Substitutions in a minibinder against a minor capsid protein

The target was a minor capsid protein, or possibly one domain of it. Its site consisted of several strands and their adjoining loops.

Target sequence: MDVLNQLAKSINKNVSELPTKLLLGYVDKDKPLSLYAQPGSKILEEDYDGNQEKLLPFEIAFKTQDLAKGNAVMYAISTYLDNLDHLDTDGSYTVQSLDIDPQPFLTTIDVADNGLFLLDFSLTIYTQKTTRSFK

Starting binder, 63 residues: SDEEENKEIARQFYEVVKERAREVGPNPEVEELIEEAAQNMEEPVKAYRLLRKAEIILFALSN

The two are predicted to dock like this:
């Protein structure tokens, strides 16, 4: 299941406002724009065949000294995700919906005027409980 | 399982926050948050929220 890779690929391809490539993992010096999973994934529903509807929470972080750009970049990503109607998959799941947390982006500013901008969102996905066959 | 995946995500972030805390240096508020998170790793969403608070303080102090 390659959800993080597909999200990163989609955002990098389609959000022209990105000042740098969005990379997987936690934000740091070499990864000022980053995407990662958060804890809180859960099964929302399961049917009698073992098919599951799952919630998967994610966060995008952006570290920048340009606070206006910080807001503009996060808004562009948020707008793209809010209008997302297709995401490539490896065939192990389908995307049912994407929901954005409407919190403000700017979380804190350090003494060197670096802002930390966060965008929380979640995917609802559908998976079939089809594991390997011993036939 | 979701529970095991959630715990692993919280554990990975715990190590990230601890390393950033070492880089920043001693801070009693950060140390208390990290310790409380360590005591709550069986509730990974709660632990993660505590670690996020610590990370925000560390961000404000370091960069």
């Amino acid at each position: 299941m390659d959800v993080l890779n597909q999200l990163a690929k989609s955002i990098n391809k389609n959000v022209s406002e990105l000042p740098t490539k969005l990379l997987l993992g936690y934000v740091d010096k070499d990864k000022p724009l980053s995407l990662y999973a958060q804890p809180g994934s859960k099964i929302l529903e399961e049917d009698y065949d073992g098919n599951q509807e799952k919630l998967l929470p994610f966060e995008i972080a952006f570290k920048t000294q340009d606070l206006a750009k910080g807001n503009a970049v996060m808004y562009a990503i948020s707008t793209y995700l809010d209008n997302l109607d297709h995401l490539d998959t490896d065939g192990s799941y389908t995307v049912q919906s994407l929901d954005i947390d409407p919190q403000p982006f700017l979380t804190t500013i350090d003494v060197a005027d670096n802002g930390l901008f966060l965008l929380d969102f979640s995917l609802t996905i559908y998976t079939q409980k089809t594991t390997r066959s011993f036939k | 399982s979701d529970e095991e995946e959630n715990k692993e995500i919280a554990r990975q972030f715990y190590e990230v926050v601890k390393e950033r805390a070492r880089e920043v240096g001693p801070n009693p508020e950060v140390e208390e948050l990290i310790e409380e998170a360590a005591q709550n790793m069986e509730e990974p969403v709660k632990a993660y929220r505590l670690l996020r608070k610590a990370e925000i303080i560390l961000f404000a102090l370091s960069n």

Binder helix 1 lay along target A37 to I43 and reached the loop bearing Y26. Helix 3 ran from target P39, past Y36 and E59, to the region from T107 to L116. All structures and effects on binding were computed predictions, not measurements.

Step 1 introduced I9V and F13H, and with both in the sequence, predicted affinity was lower. Binder V9 still lay against target A37, Q38 and P39, and binder H13 against target Y26, but binder R52 lost its hydrogen bond to target Y36. A smaller side chain and a more polar ring may have buried these surfaces less well. The starting design remained the current lead.

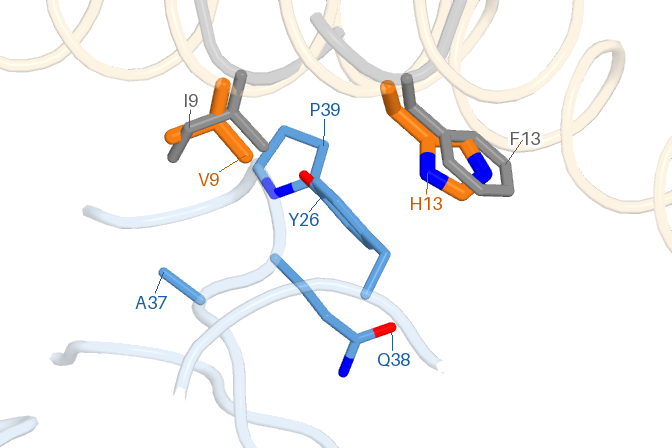
I9V and F13H beside target Y26, A37, Q38 and P39, with old side chains gray, new ones orange and target residues blue. Only one of the repeated predictions is pictured each time, with dashes for its possible hydrogen bonds; the text counts only contacts that most of the models share.

In step 2, binding after N6Y and N63T was predicted to be far weaker. Binder N6 had hydrogen-bonded to the backbone of target G40 and S41, whereas binder N63 had only grazed the target. The variant could not be placed reliably. A bulky tyrosine plausibly did not fit against that loop, though its effect was not isolated.

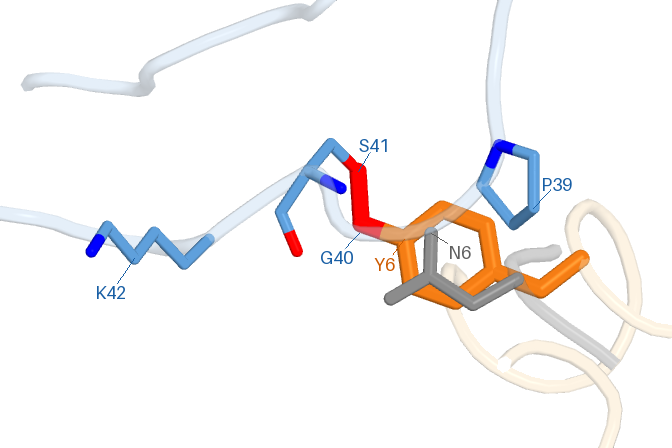
N6Y beside target P39, G40, S41 and K42.

Step 3 paired D2L with E32R, which was beneficial as far as predicted binding went. Binder D2 had touched target S41 and K42 and hydrogen-bonded to the I43 backbone. Leucine gave up that bond but added packing against target I43 and K54, and binder F59 picked up target I109. Binder position 32, on helix 2, made no lasting contact before or after, so nonpolar packing by L2 seemed the likelier cause. This variant became the current lead.

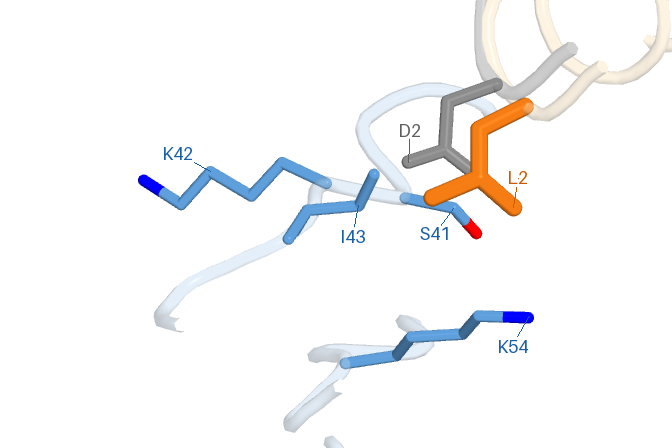
D2L beside target S41, K42, I43 and K54.

Step 4 assessed L2H with R20M, and the variant was modelled to bind less strongly than the current lead. Histidine lost the leucine's contact with target K54, and methionine could not replace the arginine's hydrogen bond to the backbone of target V27. Either loss could have mattered, and neither substitution was kept.

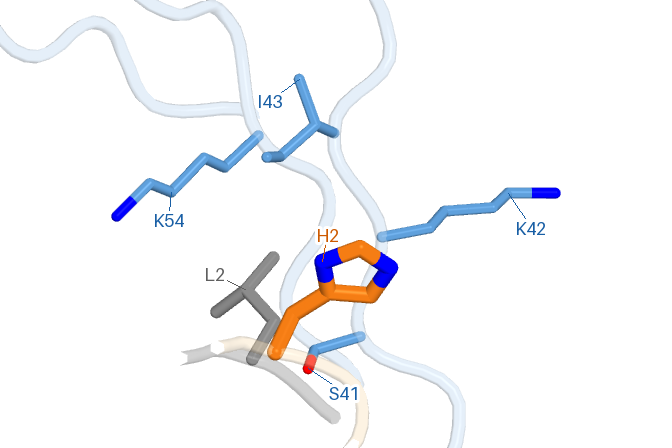
L2H among target S41, K42, I43 and K54.

The F13E and F59N variant of step 5 was expected to bind far less tightly than the current lead. Binder F13 had rested on target Y26, and binder F59 had sat among target K63, T108 to D110 and N114 to L116. No dependable structure emerged, probably because polar side chains could not supply the broad nonpolar faces of the rings.

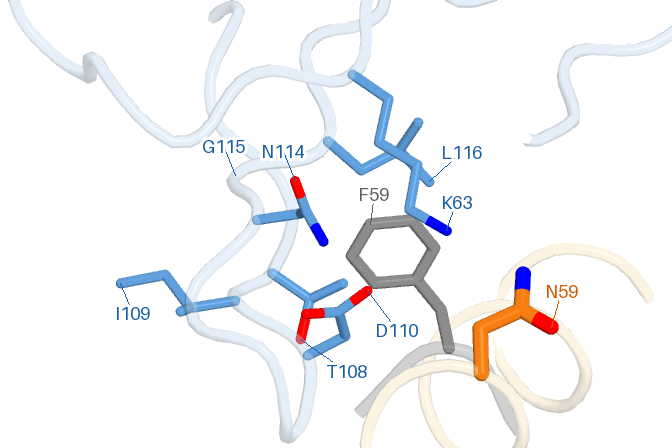
F59N beside target K63, T108 to D110 and N114 to L116.

Once F59K and S62V were in the sequence at step 6, computed affinity was much lower. The binder's position became uncertain. Binder S62 had bonded to target V111 backbone to backbone, which valine could in principle also do. Suspicion therefore fell more on the flexible, charged lysine, which replaced a ring close to the like-charged target K63.

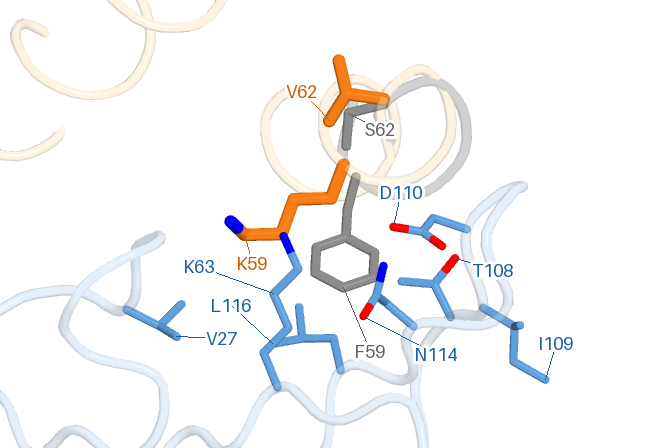
F59K and S62V with nearby target residues, including K63, T108, D110 and L116.

At step 7, modelled binding after R20P and A60L was weaker. Binder L60 pressed against target D110, which alanine had only brushed, and binder N63 gained a hydrogen bond to the same residue. Proline, however, lost the bond to target V27 and may have distorted helix 1, perhaps outweighing those gains.

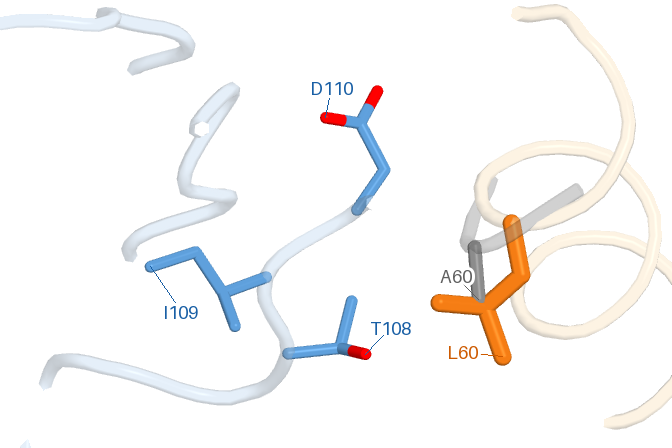
A60L beside target T108, I109 and D110.

Step 8 combined V16L and V45S, and the pair was detrimental to predicted binding. Binder L16 kept the contact with target Y26. Binder V45 had packed against target P39, but serine only skimmed P39 and G40. A small hydroxyl side chain was probably a poorer partner for the proline ring, although a cost from leucine could not be excluded.

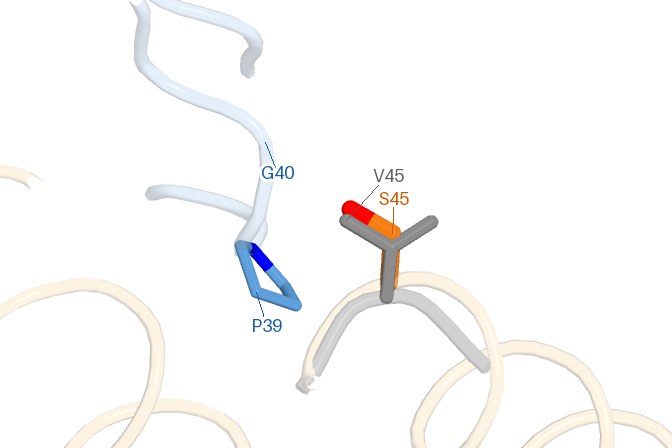
V45S beside target P39 and G40.

Step 9 examined L2D with Y48H, and the variant was computed to bind less strongly than the current lead. Aspartate recovered its hydrogen bond to the target I43 backbone but gave up packing against I43 and K54, reversing the trade in step 3. Binder Y48 had covered target Q38 and P39, while the smaller histidine reached only P39. Both changes reduced packing, and both may have contributed.

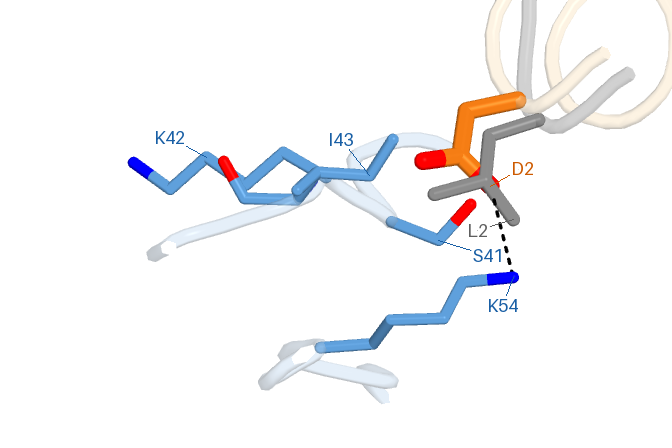
L2D beside target S41, K42, I43 and K54.

The N6Q and R22K variant of step 10 was expected to bind much less tightly than the current lead. Binder Q6 kept the hydrogen bonds to the backbone of target G40 and S41, and binder position 22 made no steady contact in either form. Binder L2 lost target K54 and binder F59 lost target I109, but these shifts hardly explained so large a drop. The extra methylene of glutamine may have nudged helix 1 out of place.

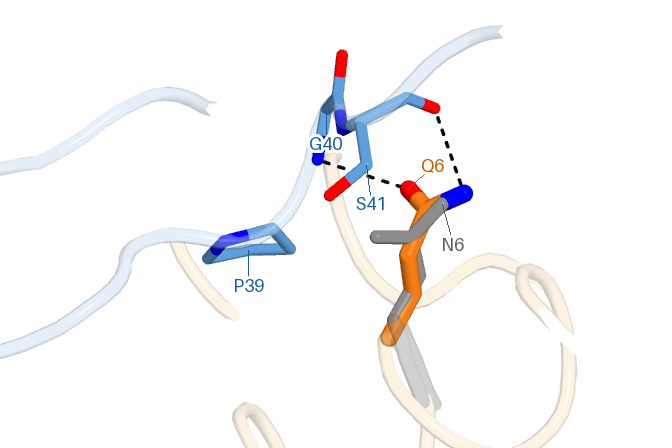
N6Q beside target P39, G40 and S41.

With Y48H and F59T in the sequence at step 11, predicted affinity was far lower. Of the whole patch that binder F59 had occupied, threonine reached only target K63, and binder I56 also lost target T108. Binder H48 again missed target Q38. Since Y48H had accompanied a smaller drop in step 9, the missing phenyl ring was probably the main cost.

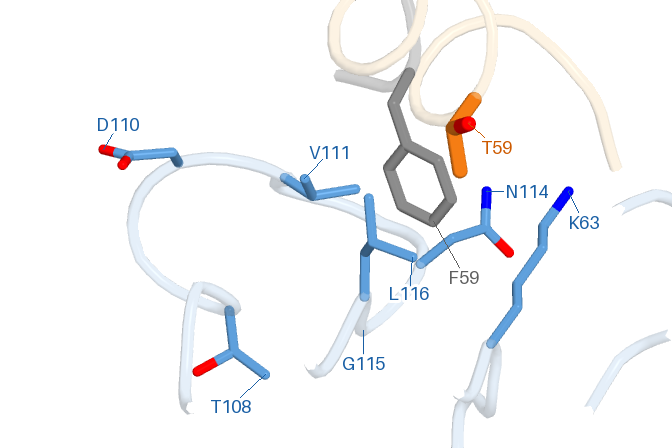
F59T with target residues including K63, T108, D110, N114 and L116.

In step 12, binding after N6I and Y48N was computed to be far weaker, and the complex had no trustworthy arrangement. Isoleucine has no amide to offer the backbone of target G40 and S41, and asparagine lacks the ring that had covered target Q38 and P39. Together they may have undone the hold on this loop from both helices.

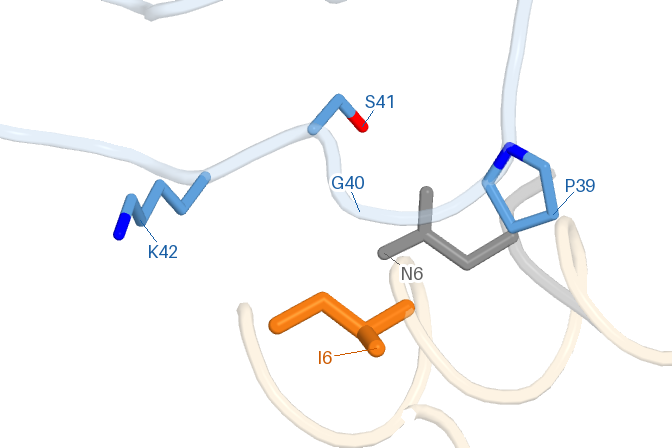
N6I beside target P39, G40, S41 and K42.

Step 13 brought in I9F and Y48H, which were detrimental as far as modelled binding went. Binder F9 met the same target residues as isoleucine, A37 to P39. Binder H48 stayed on target P39 and exchanged packing against Q38 for a hydrogen bond, while binder R52 gained target L118. The contacts gave no clear reason for the decline.

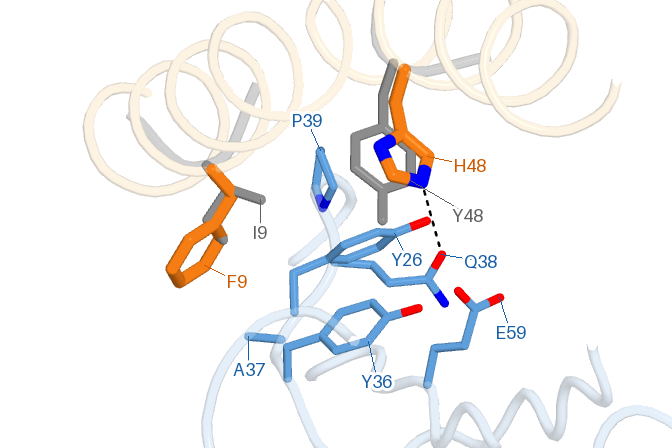
I9F and Y48H with target Y26, Y36 to P39 and E59.

Step 14 assessed R52K with A60M, and the variant was predicted to bind more strongly than the current lead. Binder K52 preserved the hydrogen bond to target Y36 and the salt bridge to target E59. Binder M60 settled against target T108, which alanine had scarcely reached, although binder F59 lost target I109. The flexible methionine may have filled spare room, or lysine may have suited the polar pair better. Both were carried forward in the new current lead.

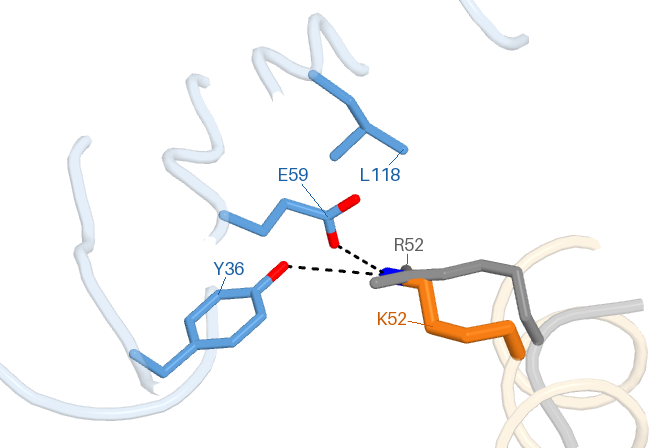
R52K beside target Y36, E59 and L118.

The N6L and N63D variant of step 15 was expected to bind far less tightly than the current lead, and its placement was unreliable. Binder N63 had been peripheral, though aspartate there might repel target D110. Leucine resembles asparagine in size, but its side chain cannot bond to target G40 and S41, which suggested that shape alone was insufficient at binder position 6.

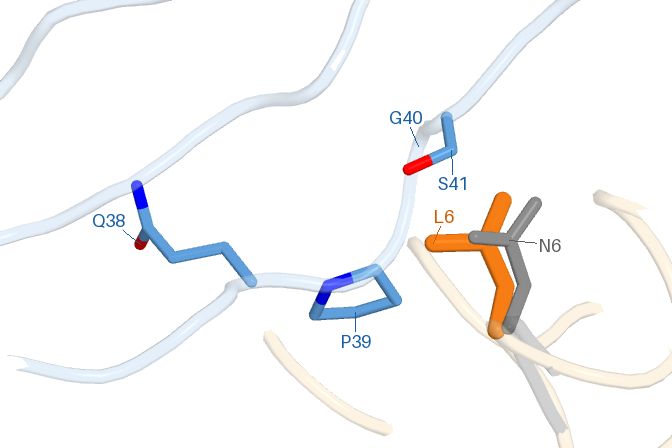
N6L, laid onto the earlier design's pose, beside target Q38 to S41.

Once Y48L and F59R were in the sequence at step 16, computed affinity was much lower, and no well-defined complex resulted. Leucine removed the aromatic cover from target Q38 and P39, while arginine brought positive charge to a position facing target K63 and L116. Both were plausible costs.

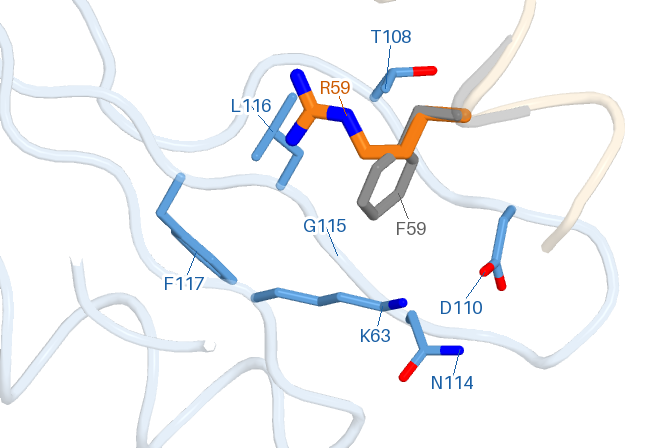
F59R, laid onto the earlier design's pose, with target K63, T108, D110 and N114 to F117.

The best design of the series was that of step 14, carrying D2L, E32R, R52K and A60M. It was predicted to bind far better than the start, with a confidently modelled interface.

Final sequence: SLEEENKEIARQFYEVVKERAREVGPNPEVERLIEEAAQNMEEPVKAYRLLKKAEIILFMLSN

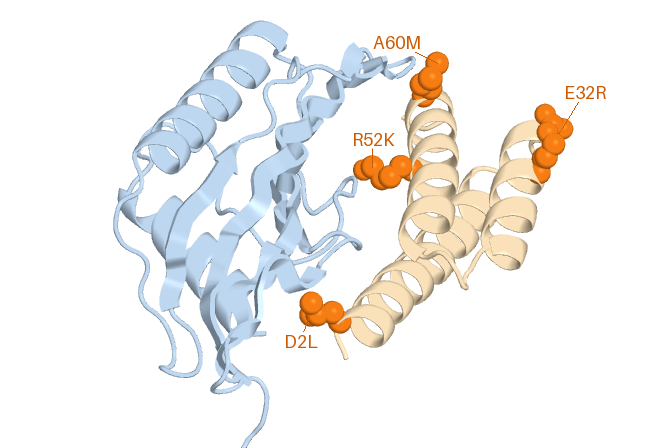
The final complex, with the target pale blue, the binder pale orange and side chains that differ from the start as orange spheres.

The predictions favored a binder with asparagine at position 6, bonding to the backbone of target G40 and S41, and phenylalanine at 59, set among target K63, T108 and L116. Every variant that replaced either fared far worse, although each also carried a second substitution. Around these, they favored binder L2 against target I43 and K54, binder I9, V45 and Y48 around target P39, and binder F13 and V16 on target Y26. Binder K52 supplied a positive partner for target E59, and binder I56 and M60 gave nonpolar cover to target T108. On this paired evidence, the binder changes to avoid were longer or nonpolar side chains at 6, polar or charged ones at 2, 13, 45 and 59, and the replacement of Y48 or R20.